# Nanobody mutations against a Paracoccaceae DUF3572 protein

The target is a DUF3572 domain-containing protein from Paracoccaceae, possibly just one domain of it.

Target sequence: MAAAGRNSPTDFAEALALKALEFLSRRGDLLNVFLGSTGMSADDLRARLSDPEVLAAAMDFLMLDDRWVVDFATEAGINPEKILAVRRQLPGGDLPHWT

Starting nanobody, numbered sequentially along the chain: QVQLVESGGGLVQPGGSLRLSCAASGFTFSKSMMNWYRQVPGQGLEWVTSIITVTFKLYADSVKGRFTVSRDNPKSTVSLQMNSLKPEDTGVYYCMAIALKRGAPEHWGQGTQVTVSS

Here is the predicted structure of the unmutated complex.
Amino acid sequence: MAAAGRNSPTDFAEALALKALEFLSRRGDLLNVFLGSTGMSADDLRARLSDPEVLAAAMDFLMLDDRWVVDFATEAGINPEKILAVRRQLPGGDLPHWT
Amino acid sequence: QVQLVESGGGLVQPGGSLRLSCAASGFTFSKSMMNWYRQVPGQGLEWVTSIITVTFKLYADSVKGRFTVSRDNPKSTVSLQMNSLKPEDTGVYYCMAIALKRGAPEHWGQGTQVTVSS
């Protein structure tokens, strides 16, 4: 299955989503709240860090609060609008438009 | 060619401390998640902790607050500081490396014995 162009947008999206998990792990109880919302234990997360569905869920959780999104984008050195584009590259990001 | 060598195990009394080290070679260390597992008598292999980046760390509930994992990417080493050791921490501790991609192979060390006993 050929990637879209020379760079893989999904590789960037997955890398950024992993950075989002790291961001959540450094902010109070946010990682624990995320894990609770998905029913995962820390061991489950450890085993599924390459799972696109888990990465998509992390981005969805981040996007629940605009201030988290802005803070994360600042730390990652990207435009906050890029967060939405990244989400679309992960599972479920554009489901109504998949054909 | 991939090599992981654990060290720092030994005999310690309950409440004591040990620092384990894992020296890695033969792969891109900075791109790998590093893991500690232990083989506990009567319980099989148990996940202890993982370190994904210098700051992204995960711990099993049984060791949280007592153990601290760290990594030194320039030296290709991962360390496990174990404090407040209990007899149930007794086991063979293994270092494991895996790249964060689907289907990546696991690379395991030979293990180092930790015994917590009076």
């Amino acid at each position: 299955m050929a990637a879209a162009g020379r760079n893989s947008p999904t590789d960037f999206a997955e890398a950024l989503a992993l950075k989002a998990l790291e961001f959540l792990s450094r902010r109070g109880d946010l990682l624990n709240v995320f894990l609770g919302s998905t029913g995962m234990s820390a061991d489950d997360l450890r085993a599924r860090l390459s799972d696109p569905e888990v990465l998509a869920a992390a981005m969805d959780f981040l996007m629940l609060d605009d201030r988290w999104v802005v803070d994360f984008a600042t730390e990652a050195g990207i435009n906050p609008e890029k967060i939405l584009a990244v989400r679309r590259q992960l599972p479920g990001g554009d489901l109504p438009h998949w054909t | 060619q991939v090599q992981l060598v654990e060290s720092g195990g030994g005999l310690v009394q309950p409440g004591g401390s040990l620092r384990l080290s894992c020296a890695a070679s033969g792969f891109t260390f900075s791109k790998s998640m590093m893991n500690w597992y232990r083989q506990v008598p009567g319980q099989g292999l148990e996940w202890v902790t993982s370190i994904i980046t210098v700051t992204f760390k995960l711990y099993a509930d049984s060791v949280k607050g007592r153990f601290t994992v760290s990594r030194d990417n320039p030296k290709s080493t991962v360390s496990l500081q174990m404090n407040s050791l209990k007899p149930e921490d007794t086991g063979v501790y293994y270092c494991m490396a895996i790249a964060l991609k689907r289907g990546a192979p696991e690379h395991w060390g030979q293990g180092t014995q930790v015994t917590v006993s009076s």

All structures and binding effects here were computed rather than measured, so they may be mistaken.

## 1. Leu100Trp

Leu100, in the binder's CDR3, rested against target Leu49. The binding outlook for Leu100Trp was likely negative relative to the starting design. The variant could not be placed reliably on the target, perhaps because an indole ring was too bulky for this spot.

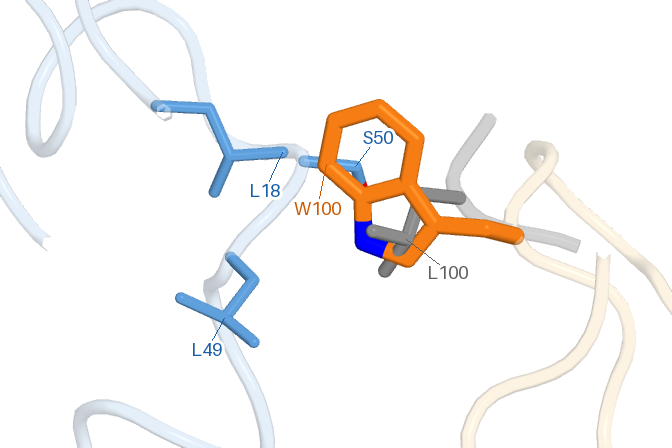
Leu100Trp near target Leu18, Leu49 and Ser50, with the old side chain gray, the new one orange and target residues blue. In every panel, a dashed line is a polar contact in that particular model; the description keeps to bonds found in a majority of the models.

## 2. Ser50Asp and Leu100Met

The binder's Ser50, in CDR2, lay against target Arg46, while Leu100 touched target Leu49. Taken together, these mutations were predicted to hurt binding badly. No dependable binding mode emerged. Aspartate beside arginine sounds attractive, but burying a charge is costly without the right geometry. The flexible methionine could also have been responsible.

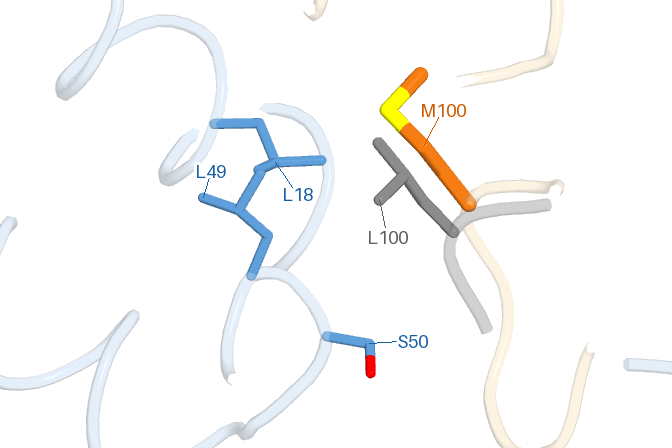
Leu100Met with target Leu18, Leu49 and Ser50.

## 3. Phe56His

Phe56, in CDR2, covered target Leu21, Glu22, Ser25 and Leu49. With Phe56His in place, the starting design was expected to remain much the better binder. The variant's position on the target was uncertain. Histidine's smaller, more polar ring was probably a poor cover for the leucines.

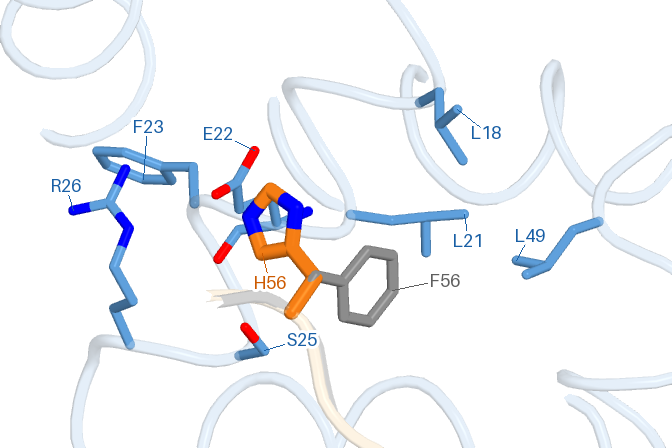
Phe56His laid onto the earlier design's pose, near target Leu21, Glu22, Ser25 and Leu49.

## 4. Leu100Ile

This mutation moved the branch point of the CDR3 leucine that touched target Leu49. The binding outlook was likely positive, and Leu100Ile was carried forward. Isoleucine kept Leu49 and also reached target Leu18. Its shape apparently suited this hydrophobic patch better, with no added bulk.

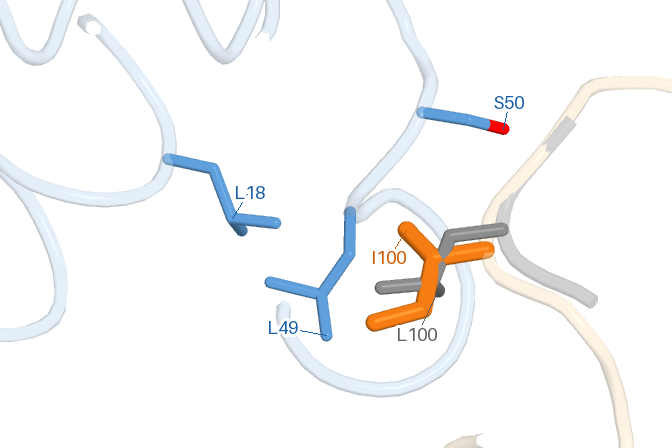
Leu100Ile beside target Leu18, Leu49 and Ser50.

## 5. Ser50Asp and Phe56Val

The binder's Ser50 adjoined target Arg46, and Phe56 spanned target Leu21, Glu22, Ser25 and Leu49. As for binding, the pair was predicted to do heavy damage compared with the best design so far. No convincing complex formed in the model. Valine may have been too short to replace the ring, although Ser50Asp had now appeared in two poor variants and was equally suspect.

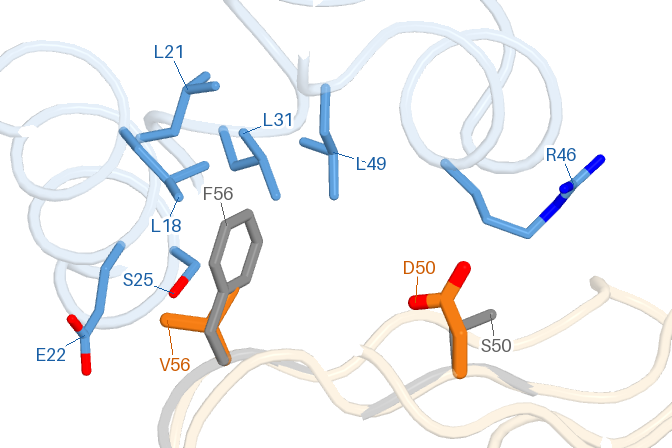
Phe56Val and Ser50Asp laid onto the earlier design's pose, with target Leu21, Glu22, Arg46 and Leu49.

## 6. Tyr59Ile and Ile98Thr

Tyr59, in CDR2, only grazed target Ala42, and Ile98, in CDR3, had no consistent contact. Once both were mutated, the best design so far was predicted to be outperformed, so both mutations were kept.

Ile59 still just brushed Ala42, Thr98 stayed off the target, and a salt bridge from binder Arg102 to target Glu14 disappeared. The contacts did not explain the gain, and neither mutation could be credited alone.

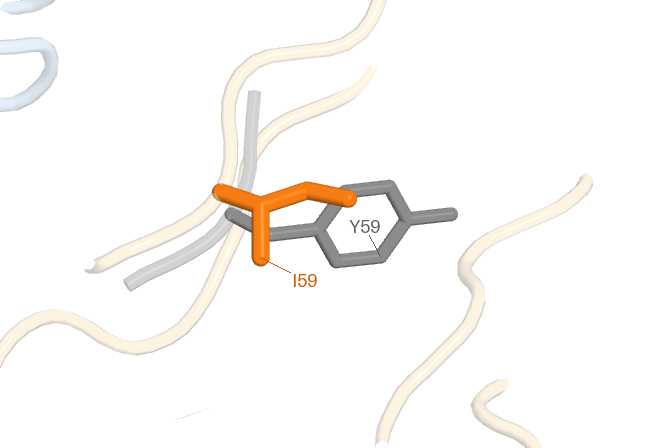
Tyr59Ile, with no target residue close enough to be drawn.

## 7. Met33Tyr

Met33, in CDR1, leaned on target Arg46. The binding outlook for Met33Tyr was likely negative. Tyrosine contacted target Leu49 instead, which suggested that the rigid ring could not follow the arginine as the flexible methionine had.

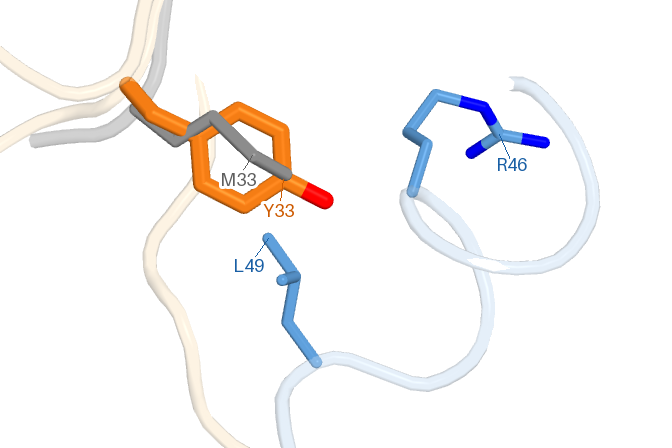
Met33Tyr with target Arg46 and Leu49.

## 8. Thr55Leu and Leu58Phe

In CDR2, Thr55 hydrogen-bonded to target Glu22 and touched Arg26, while Leu58 sat against target Leu45 and Arg46. The effect of these two mutations on predicted binding was a steep decline.

Leu55 touched Glu22 and Arg26 but could not make the hydrogen bond. Phe58 added target Ala42 to its contacts, yet framework Trp47 lost target Ala42 and Asp43, and framework Tyr37 lost its hydrogen bond to Arg46. The larger ring may have displaced its neighbors, though the two mutations were not separated.

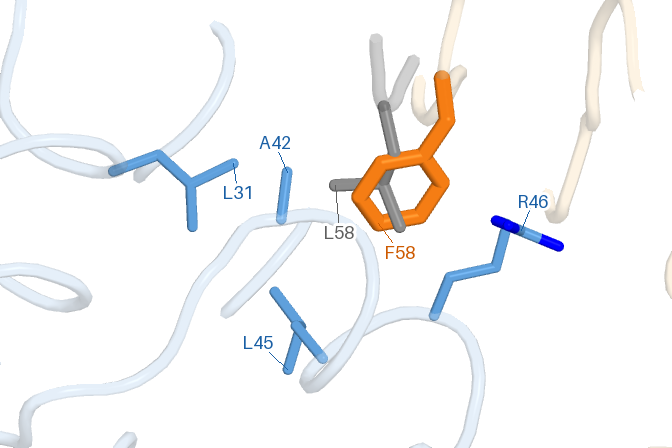
Leu58Phe among target Leu31, Ala42, Leu45 and Arg46.

## 9. Phe56Asn

Here a small amide replaced the ring lying across target Leu21, Glu22, Ser25 and Leu49. Against Phe56Asn, the best design so far was expected to bind far better. The model found no trustworthy placement for the variant. As with histidine, losing hydrophobic surface was the likely problem.

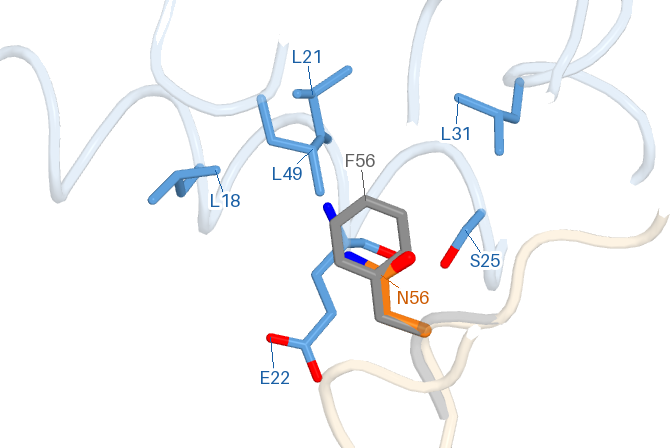
Phe56Asn laid onto the earlier design's pose, near target Leu21, Glu22, Ser25 and Leu49.

## 10. Thr55Met and Phe56Tyr

Thr55 supplied a hydrogen bond to target Glu22, and Phe56 covered the adjacent patch around target Leu21. The binding outlook for the pair was likely to be strongly negative. How the variant would sit remained unresolved. Methionine removed one hydroxyl, and tyrosine introduced another near the target's leucines, so either could have contributed.

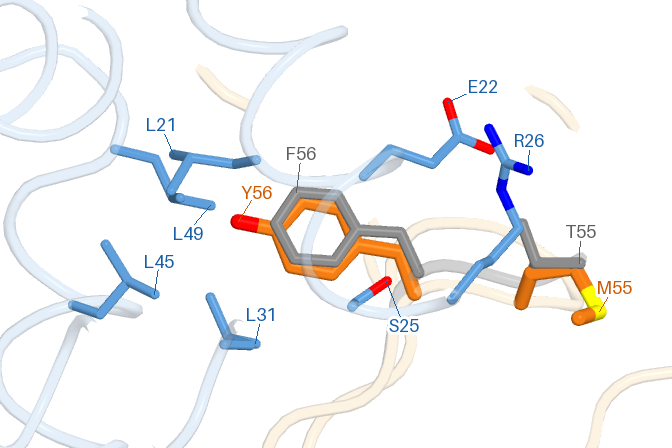
Phe56Tyr and Thr55Met near target Leu21, Glu22, Ser25 and Arg26.

## 11. Phe56Trp and Lys57Ile

Phe56 contacted target Leu21, Glu22, Ser25 and Leu49, whereas its neighbor Lys57 had no lasting contact. These mutations were predicted to hurt binding.

Trp56 gained target Leu18 but gave up Ser25, Ile57 stayed clear of the target, and binder Thr55 lost target Arg26. A large aromatic could apparently occupy the patch, perhaps at the cost of shifting the loop. An effect of Lys57Ile could not be excluded.

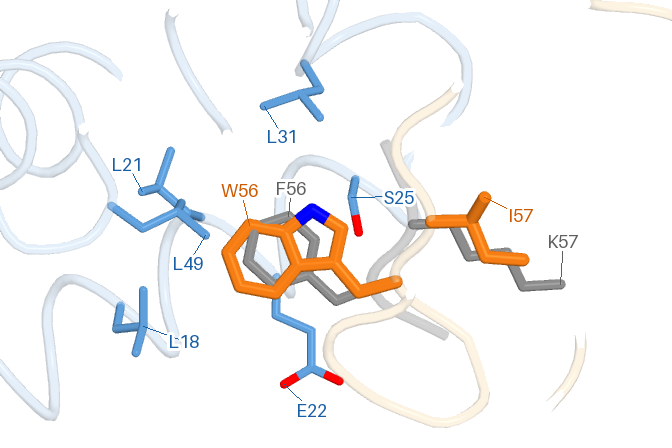
Phe56Trp and Lys57Ile with target Leu18, Leu21, Glu22 and Leu49.

## 12. Met33Tyr and Ile52Lys

Met33 touched target Arg46, and Ile52, in CDR2, touched target Leu49. With both replaced, the best design so far was expected to stay far ahead as a binder.

Tyr33 again moved to Leu49. Lys52 formed a salt bridge with target Glu22, but binder Thr53 and Thr55 both lost their hydrogen bonds to that glutamate. The drop exceeded that of Met33Tyr alone, suggesting that the new charge pair did not repay the hydrophobic and polar contacts it displaced.

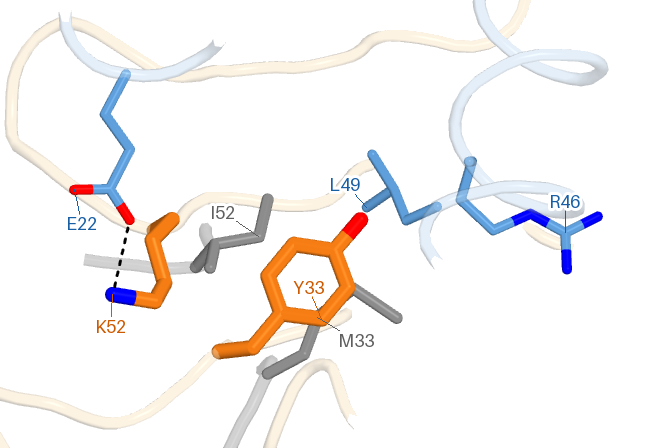
Met33Tyr and Ile52Lys with target Glu22, Arg46 and Leu49.

## 13. Thr55Val and Leu58Pro

Thr55 engaged target Glu22 and Arg26, and Leu58 met target Leu45 and Arg46. The binding outlook here was likely a large loss. The variant had no well-defined position on the target. Valine lacks threonine's hydroxyl and proline can distort a strand, so both were plausible causes.

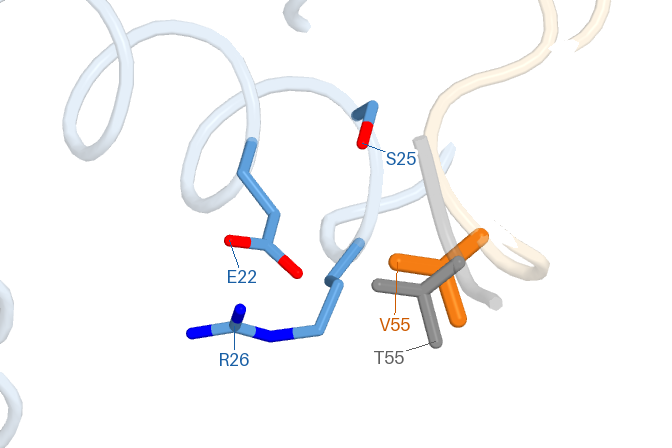
Thr55Val beside target Glu22, Ser25 and Arg26.

## 14. Leu58Met

This mutation put an unbranched chain where Leu58 met target Leu45 and Arg46. Despite the similar size, it was predicted to hurt binding severely. Met58 touched the same residues, so the contacts offered no explanation. Leucine's branched, less flexible shape may simply have fitted better.

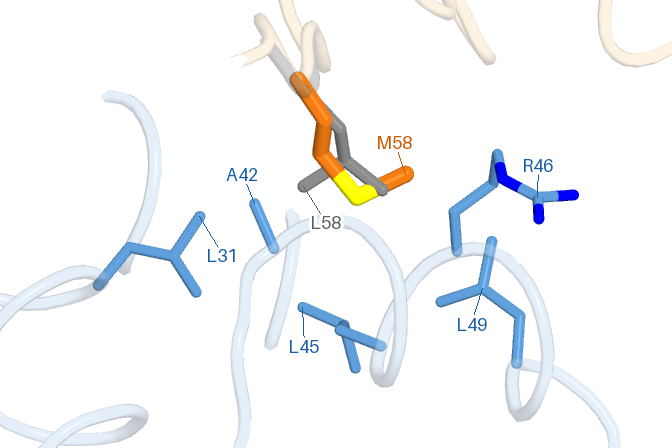
Leu58Met among target Ala42, Leu45, Arg46 and Leu49.

## 15. Ile52Phe and Ile59Gln

Ile52 rested on target Leu49, while Ile59 skimmed target Ala42. After these mutations, the best design so far was still expected to be the better binder. Phe52 made no stable contact, and Gln59 remained marginal. Losing the Leu49 contact was a plausible cause, although position 59 might also have mattered indirectly.

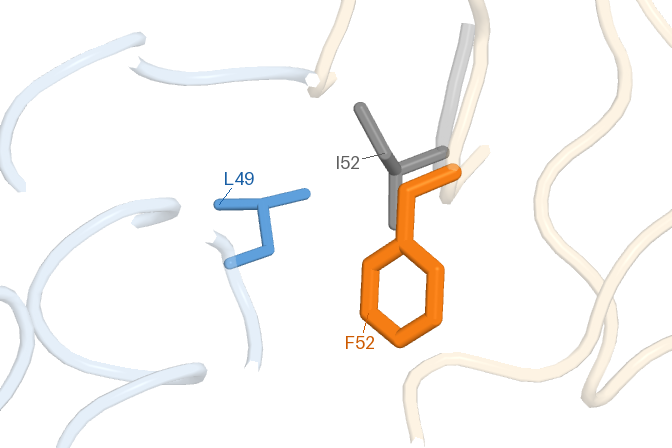
Ile52Phe near target Leu49.

## 16. Asn35Asp and Lys101Arg

Asn35, in CDR1, only just reached target Arg46, and Lys101, in CDR3, brushed the target's Ser50. The binding outlook was likely positive, and both mutations joined the best design so far.

Asp35 formed a salt bridge with Arg46, while Arg101 remained peripheral. The binder's Ser50 gained a hydrogen bond to Arg46 as Tyr37 lost its own. Leu58 picked up target Leu49, Phe56 let go of it, and Thr53 lost its packing against target Glu22. Charge pairing was an appealing explanation, but this variant did not isolate it.

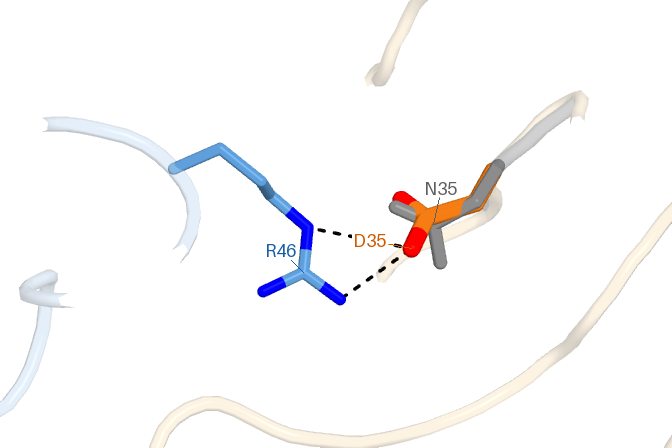
Asn35Asp beside target Arg46.

## 17. Ser32Tyr and Thr55Asn

Ser32, in CDR1, had no regular contact, while Thr55 hydrogen-bonded to target Glu22 and touched Arg26. This pair left predicted binding about the same and was not adopted. Tyr32 stayed off the target, and Asn55 kept Arg26 but lost the hydrogen bond. That bond therefore looked dispensable, at least with a small polar replacement.

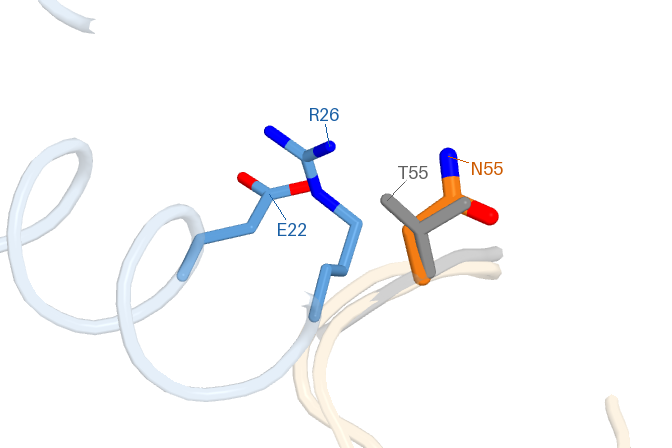
Thr55Asn with target Glu22 and Arg26.

## 18. Ser32Tyr and Asp35Asn

The binder's Ser32 lay away from the target, and Asp35 held the salt bridge to target Arg46. With these mutations, the best design so far was expected to be roughly matched, so it stayed in place.

Tyr32 again made no steady contact, and Asn35 only grazed Arg46. Binder Tyr37 regained its hydrogen bond to Arg46, while binder Ser50 lost its own. Leu58 lost target Leu49, and framework Lys64 lost a hydrogen bond to target Asn32. Arg46 seemed to accept alternative partners, which cautioned against crediting the earlier gain to the salt bridge alone.

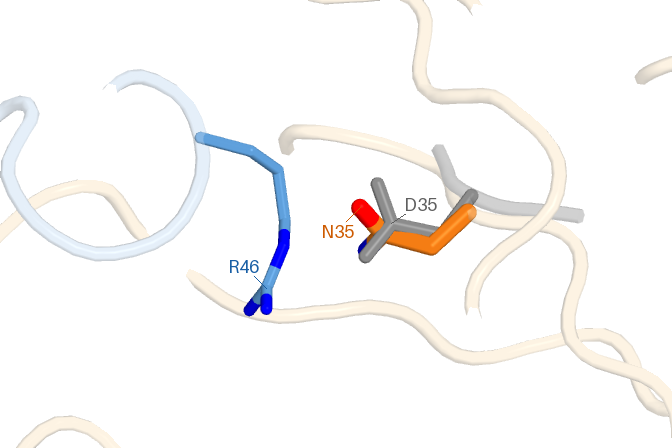
Asp35Asn beside target Arg46.

## 19. Ile100Glu

Ile100 nestled against the target's Leu18, Leu49 and Ser50. The binding outlook for Ile100Glu was likely negative, and it was not kept.

Glutamate made no consistent contact, and binder Leu58 lost Leu49. Binder Arg102 gained a salt bridge to target Glu14 and a contact with target Ser50, evidently without compensating. A carboxylate was probably ill suited to the leucine patch.

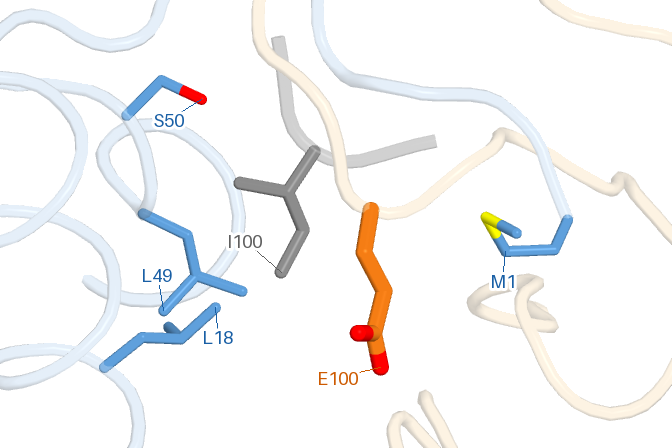
Ile100Glu with target Leu18, Leu49 and Ser50.

## What the predictions favor for this target

The best design overall came from variant 16 and carried Asn35Asp, Tyr59Ile, Ile98Thr, Leu100Ile and Lys101Arg. It was predicted to bind far better than the start, with moderate confidence in the modelled interface.

Final sequence: QVQLVESGGGLVQPGGSLRLSCAASGFTFSKSMMDWYRQVPGQGLEWVTSIITVTFKLIADSVKGRFTVSRDNPKSTVSLQMNSLKPEDTGVYYCMATAIRRGAPEHWGQGTQVTVSS

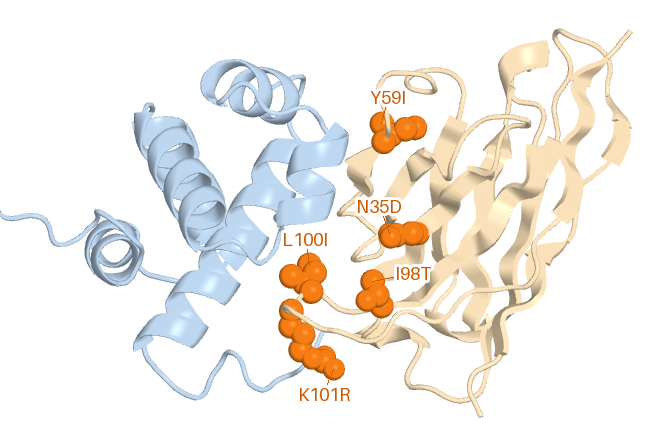
The final complex, with the target pale blue, the binder pale orange and side chains that differ from the start as orange spheres.

The predictions favored closely fitted hydrophobic side chains over the target's leucines: Ile100 against Leu18 and Leu49, Ile52 against Leu49, Phe56 over Leu21, and Leu58 against Leu45 and Leu49. Shape seemed to matter as much as hydrophobicity.

Around target Arg46, they favored packing from binder Met33, Trp47 and Leu58, with polar partners at Ser50 and position 35, where either aspartate or asparagine looked workable. Near target Glu22, they favored small polar residues: Thr53, and threonine or perhaps asparagine at 55.

The clearest things to avoid were polar replacements for Phe56, tryptophan or glutamate at 100, methionine at 58 and tyrosine at 33. Aspartate at 50, lysine or phenylalanine at 52 and hydrophobic residues at 55 also looked unfavorable, though these were only tried alongside other mutations.